The target is an anti-sigma factor antagonist from Actinomycetes. Its site is a mostly helical surface where hydrophobic side chains lie among charged ones.

Target sequence: MTGDQAPAAEQLLRVESRRAGPAMVVTVAGEVDMFTAPRVEAAVGRALADPAVDVIVVDLTQVEFLDQAGLSALVTAHRAAQRQDEPLRVVVDHNRPVVRPLEITGLERVLALYYDVAEALGEPRGSGG

Starting antibody Fv: VH: QVQLQESGPGLVKPSETLSLTCTVSGFSVSDYSWHWVRQAPGKGLEWLGVISLRGRTYYNTPFTSRLTISVDTSKNQFSLKLSSVTAADTAVYYCARIEDFTLDHWGQGTLVTVSS VL: EIVLTQSPDFQSVTPKEKVTITCRASQSVGDGLHWYQQKPDQSPKLLIKHANTLASGIPSRFSGSGSGTDFTLTINSLEAEDAATYYCQQSLLGTVTFGQGTKLEIK

Antibody residues carry the prefix H: (heavy) or L: (light), target residues carry none, and numbering is sequential along each chain. All structures and binding changes here were predicted, not measured. Each step was compared with the reference, the best design up to that point.

## Step 1: H:F101M

In CDR-H3, H:F101M replaced a phenylalanine resting against Leu71, Thr105 and Leu107. The variant outperformed the start in silico and became the reference. Methionine gave up Leu71, kept the other contacts and formed a backbone-to-backbone hydrogen bond with Thr105. Its flexibility may have let the loop settle closer.

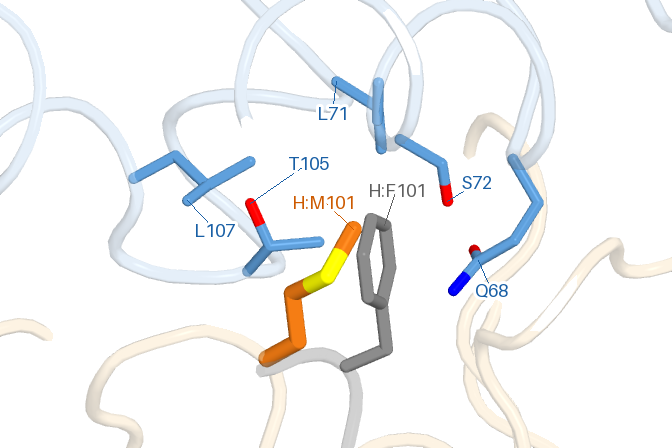
H:F101M near Leu71, Thr105 and Leu107, with the old side chain gray, the new one orange and target residues blue. Dashes in these pictures mark polar contacts in a single prediction; the description keeps to bonds found in a majority of the models.

## Step 2: H:E99D + L:L93N

H:Glu99 formed a salt bridge with Arg109, and L:Leu93 in CDR-L3 lay against Pro101. Substituting aspartate and asparagine was predicted to strengthen binding, and both were kept. The new residues made little contact, and H:Arg54 lost its salt bridge to Glu108. However, H:Met101 reached Val75, while L:Ile2 and L:Gln27 engaged Gln68, suggesting a favorable shift across the interface.

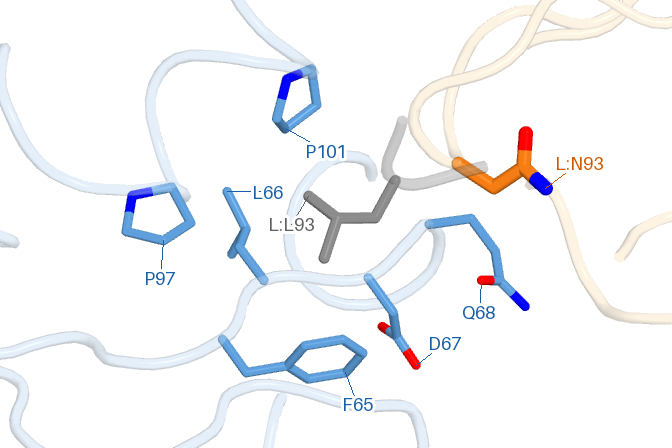
L:L93N with target Gln68 and Pro101.

## Step 3: H:Y32R

H:Tyr32 in CDR-H1 leaned on Arg109 and hydrogen-bonded to it. Arginine left predicted binding about unchanged and was not retained. It still touched Arg109 but brought like charges together, a cost possibly offset by new bonds from H:Asp31 to Arg109 and H:Arg54 to His94.

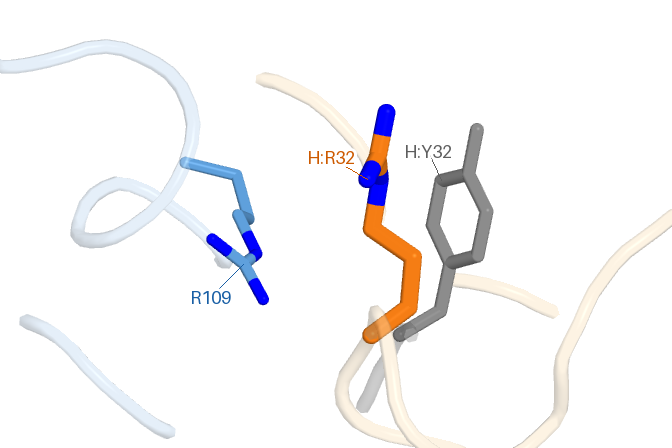
H:Y32R beside target Arg109.

## Step 4: L:G94W

The backbone of L:Gly94 hydrogen-bonded to Arg100. With tryptophan there, the design underperformed in silico and was dropped. The bond survived and the ring met Pro97, Arg100 and Pro101, so contacts did not explain the decline. The loop may need glycine's conformational freedom.

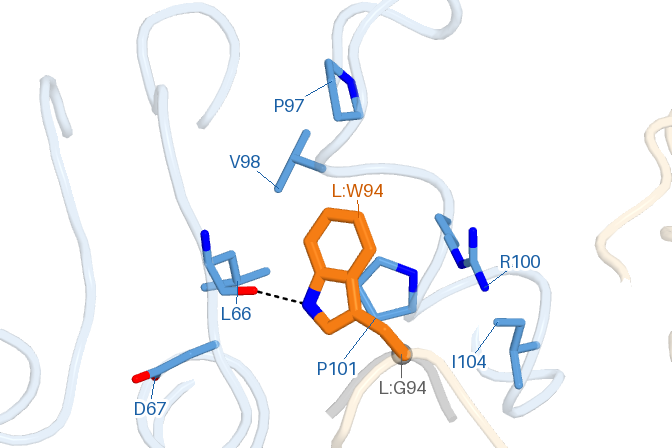
L:G94W with target Pro97, Arg100 and Pro101.

## Step 5: H:R54N + H:D100R

H:Arg54 in CDR-H2 contacted His94, and H:Asp100 in CDR-H3 contacted Val110. This pair of substitutions was predicted to weaken binding greatly, so the reference stood. Both new side chains only grazed the target, and H:Ser52 lost its hydrogen bond to Glu103. A new backbone bond from H:Leu53 to Glu108 apparently could not compensate.

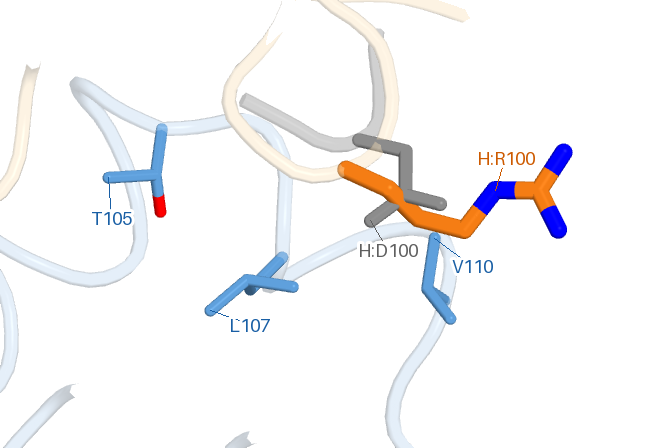
H:D100R with target Thr105, Leu107 and Val110.

## Step 6: H:L53I + H:Y58F

In CDR-H2, H:Leu53 touched Glu108 and Arg109, while H:Tyr58 lay across Arg100, Glu103 and Ile104, hydrogen-bonding to Glu103. The variant underperformed in silico and was set aside. Isoleucine lost Glu108, phenylalanine lost Glu103, and the bond from H:Ser52 to Glu103 also disappeared. Removing the tyrosine hydroxyl plausibly contributed, although it was not tested alone.

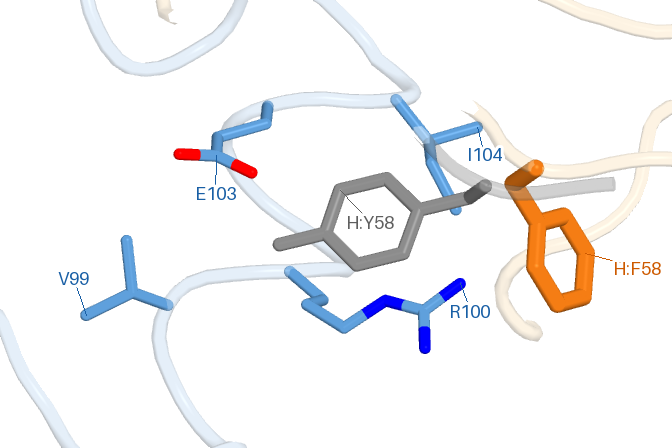
H:Y58F with target Arg100, Glu103 and Ile104.

## Step 7: L:V96F

L:Val96 in CDR-L3 only brushed Ile104. Phenylalanine was predicted to weaken binding sharply, and valine stayed. The ring gained no contact, while H:Ser33 lost its hydrogen bond to the Glu103 backbone. Extra bulk may have disturbed the neighboring heavy-chain loops.

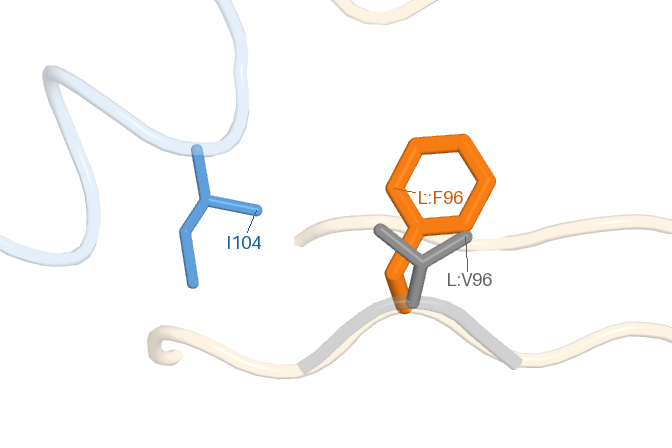
L:V96F beside target Ile104.

## Step 8: H:I98V + L:N93S

H:Ile98 in CDR-H3 sat against Thr105 and Gly106, whereas L:Asn93 hardly reached Gln68. The variant matched the reference in silico, and neither substitution was adopted. Valine kept only Thr105, and serine remained peripheral, suggesting that the Gly106 contact mattered little.

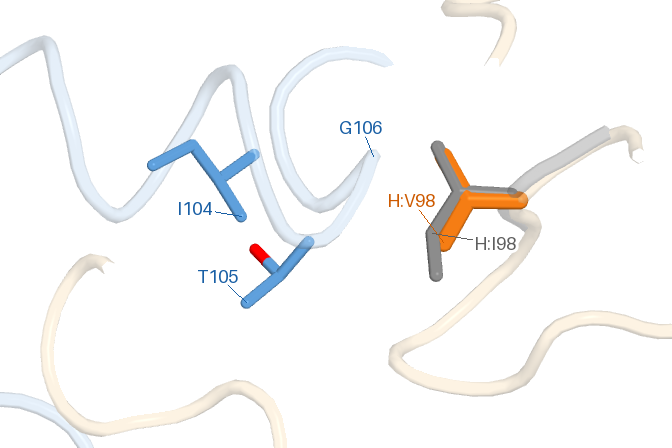
H:I98V with target Ile104, Thr105 and Gly106.

## Step 9: H:S52R + H:Y59H

In CDR-H2, H:Ser52 nestled against Glu103 and hydrogen-bonded to it, while H:Tyr59 skimmed Arg100. Arginine and histidine together underperformed severely in silico and were discarded. The complex could not be modelled reliably, leaving the new contacts unknown. Arginine may have been too large for the space, despite a charge complementary to Glu103.

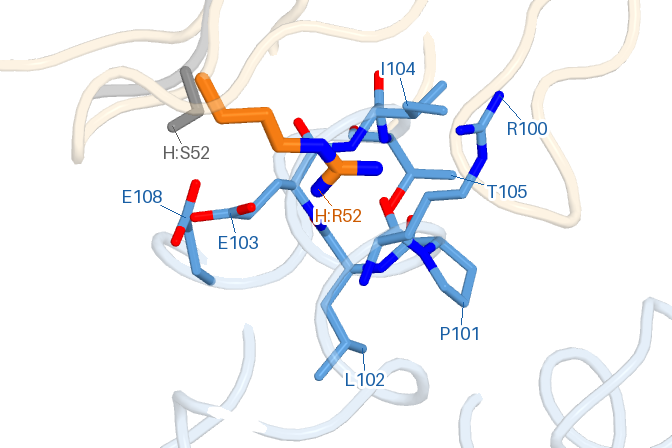
H:S52R laid onto the reference pose, near target Glu103 and Ile104.

## Step 10: H:Y32W + L:N93S

H:Tyr32 touched and hydrogen-bonded to Arg109, and L:Asn93 lay at the edge of Gln68. Tryptophan and serine were predicted to strengthen binding, giving a new reference. Tryptophan rested on Arg109 without the hydrogen bond, serine made scant contact, and H:Ser33 lost its bond to the Glu103 backbone. The broad indole may suit arginine's flat cationic group, although its effect was not isolated.

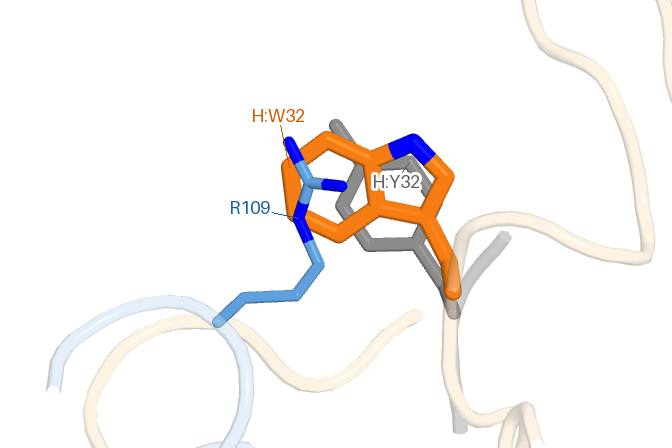
H:Y32W beside target Arg109.

## Step 11: H:D99Y + L:Q27S

H:Asp99 lightly touched Thr105 and Val110, while L:Gln27 in CDR-L1 hydrogen-bonded to Gln68. Predicted binding held level after these substitutions, so the reference remained. Tyrosine settled against Arg109 and Val110, but serine lost the Gln68 bond. Gain and loss may have cancelled.

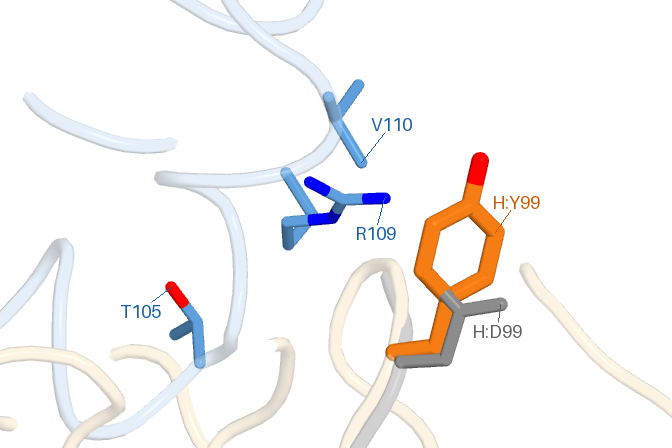
H:D99Y with target Thr105, Arg109 and Val110.

## Step 12: H:D100V + L:S91A

H:Asp100 rested on Val110, and L:Ser91 in CDR-L3 grazed Ile104 and Thr105. A large weakening of binding was predicted for the pair, which was rejected. Both new residues made only marginal contact, and H:Ile98 lost Gly106. Together with step 5, this suggested a role for H:Asp100, though each case included another substitution.

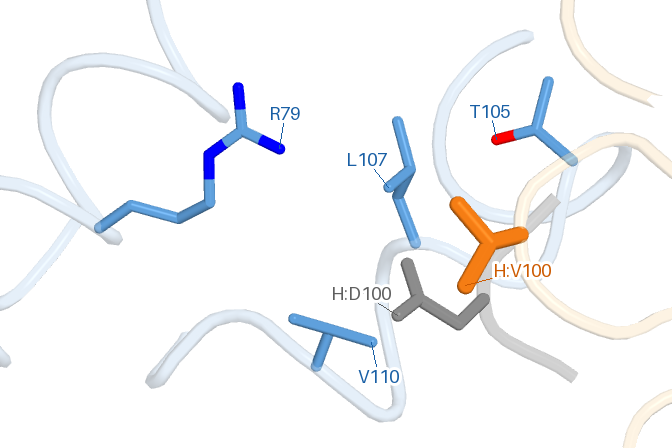
H:D100V with target Arg79, Leu107 and Val110.

## Step 13: H:M101E

H:Met101 contacted Val75, Thr105 and Leu107, with a backbone bond to Thr105. Glutamate performed about equally in silico, and methionine was kept. The new residue preserved only the Thr105 contact and bond. A flexible, unbranched shape may therefore have mattered more here than hydrophobicity.

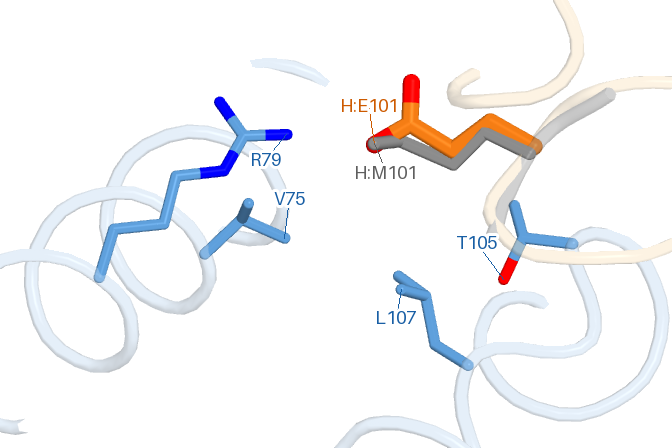
H:M101E with target Val75, Arg79, Thr105 and Leu107.

## Step 14: H:S52N + H:Y58L

H:Ser52 and H:Tyr58 both hydrogen-bonded to Glu103, and the tyrosine also covered Arg100 and Ile104. The variant underperformed by a wide margin in silico and was abandoned. No trustworthy binding arrangement emerged. Crowding at H:52, loss of the ring at H:58, or both could have been responsible.

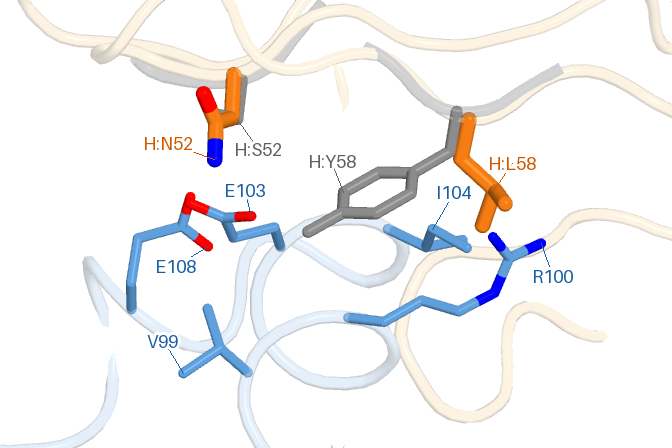
H:S52N + H:Y58L laid onto the reference pose, near target Arg100, Glu103 and Ile104.

## Step 15: H:D31Q + H:M101H

The backbone of H:Asp31 in CDR-H1 hydrogen-bonded to Arg109, while H:Met101 lay among Val75, Thr105 and Leu107. Glutamine and histidine were predicted to weaken binding greatly and were not kept. Glutamine scarcely reached Arg109, histidine lost Val75 while keeping the Thr105 bond, and H:Ser33 lost a hydrogen bond to Glu108. Since Val75 had seemed dispensable in step 13, a disturbed CDR-H1 or histidine's rigid ring was the likelier cause.

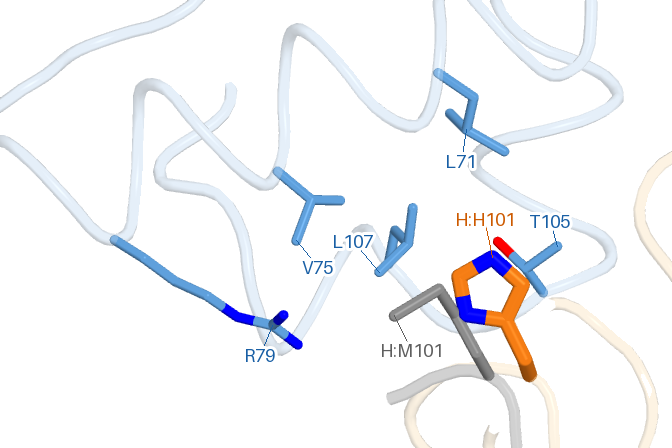
H:M101H with target Val75, Thr105 and Leu107.

## Step 16: H:S52A

H:S52A removed the hydroxyl of the serine bonded to Glu103. Predicted binding was essentially unchanged, and the reference stood. Alanine still fitted against Glu103 without the hydrogen bond. Read alongside steps 9 and 14, this suggested that small size was the main requirement.

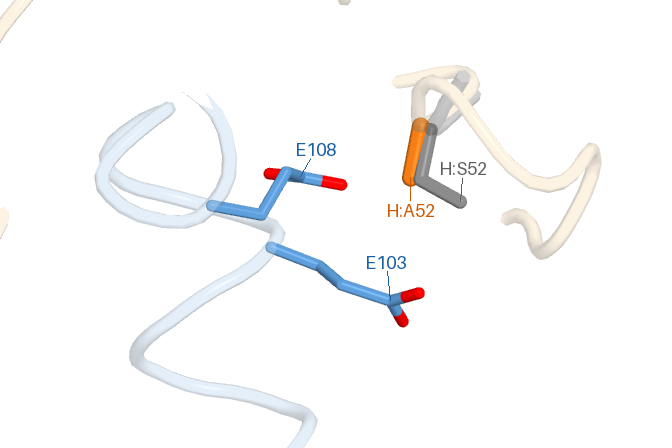
H:S52A with target Glu103 and Glu108.

## The resulting design

The best design came from step 10 and far outperformed the start in silico. Its net substitutions were H:Y32W + H:E99D + H:F101M + L:L93S.

Final sequence: VH: QVQLQESGPGLVKPSETLSLTCTVSGFSVSDWSWHWVRQAPGKGLEWLGVISLRGRTYYNTPFTSRLTISVDTSKNQFSLKLSSVTAADTAVYYCARIDDMTLDHWGQGTLVTVSS VL: EIVLTQSPDFQSVTPKEKVTITCRASQSVGDGLHWYQQKPDQSPKLLIKHANTLASGIPSRFSGSGSGTDFTLTINSLEAEDAATYYCQQSLSGTVTFGQGTKLEIK

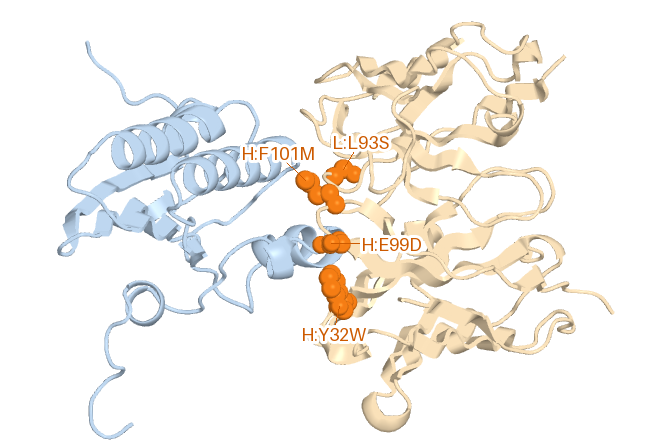
The final complex, with the target pale blue, the binder pale orange and side chains differing from the start as orange spheres.

The predictions favored a binder whose heavy chain gripped the stretch from Arg100 to Val110. H:Tyr58 and the positively charged H:Arg56 held Glu103, H:His35 and H:Val50 covered Ile104, and H:Leu53 met Glu108 and Arg109. The light chain added contacts around Gln68. The preferred side chains appeared to be a broad aromatic at H:32, a small residue at H:52, a flexible, unbranched one at H:101, and glycine at L:94.

The predictions argued against bulky rings at L:94 and L:96. Less certainly, because the evidence came from paired substitutions, they also disfavored enlarging H:Ser52 or replacing H:Tyr58, H:Asp100 or H:Asp31.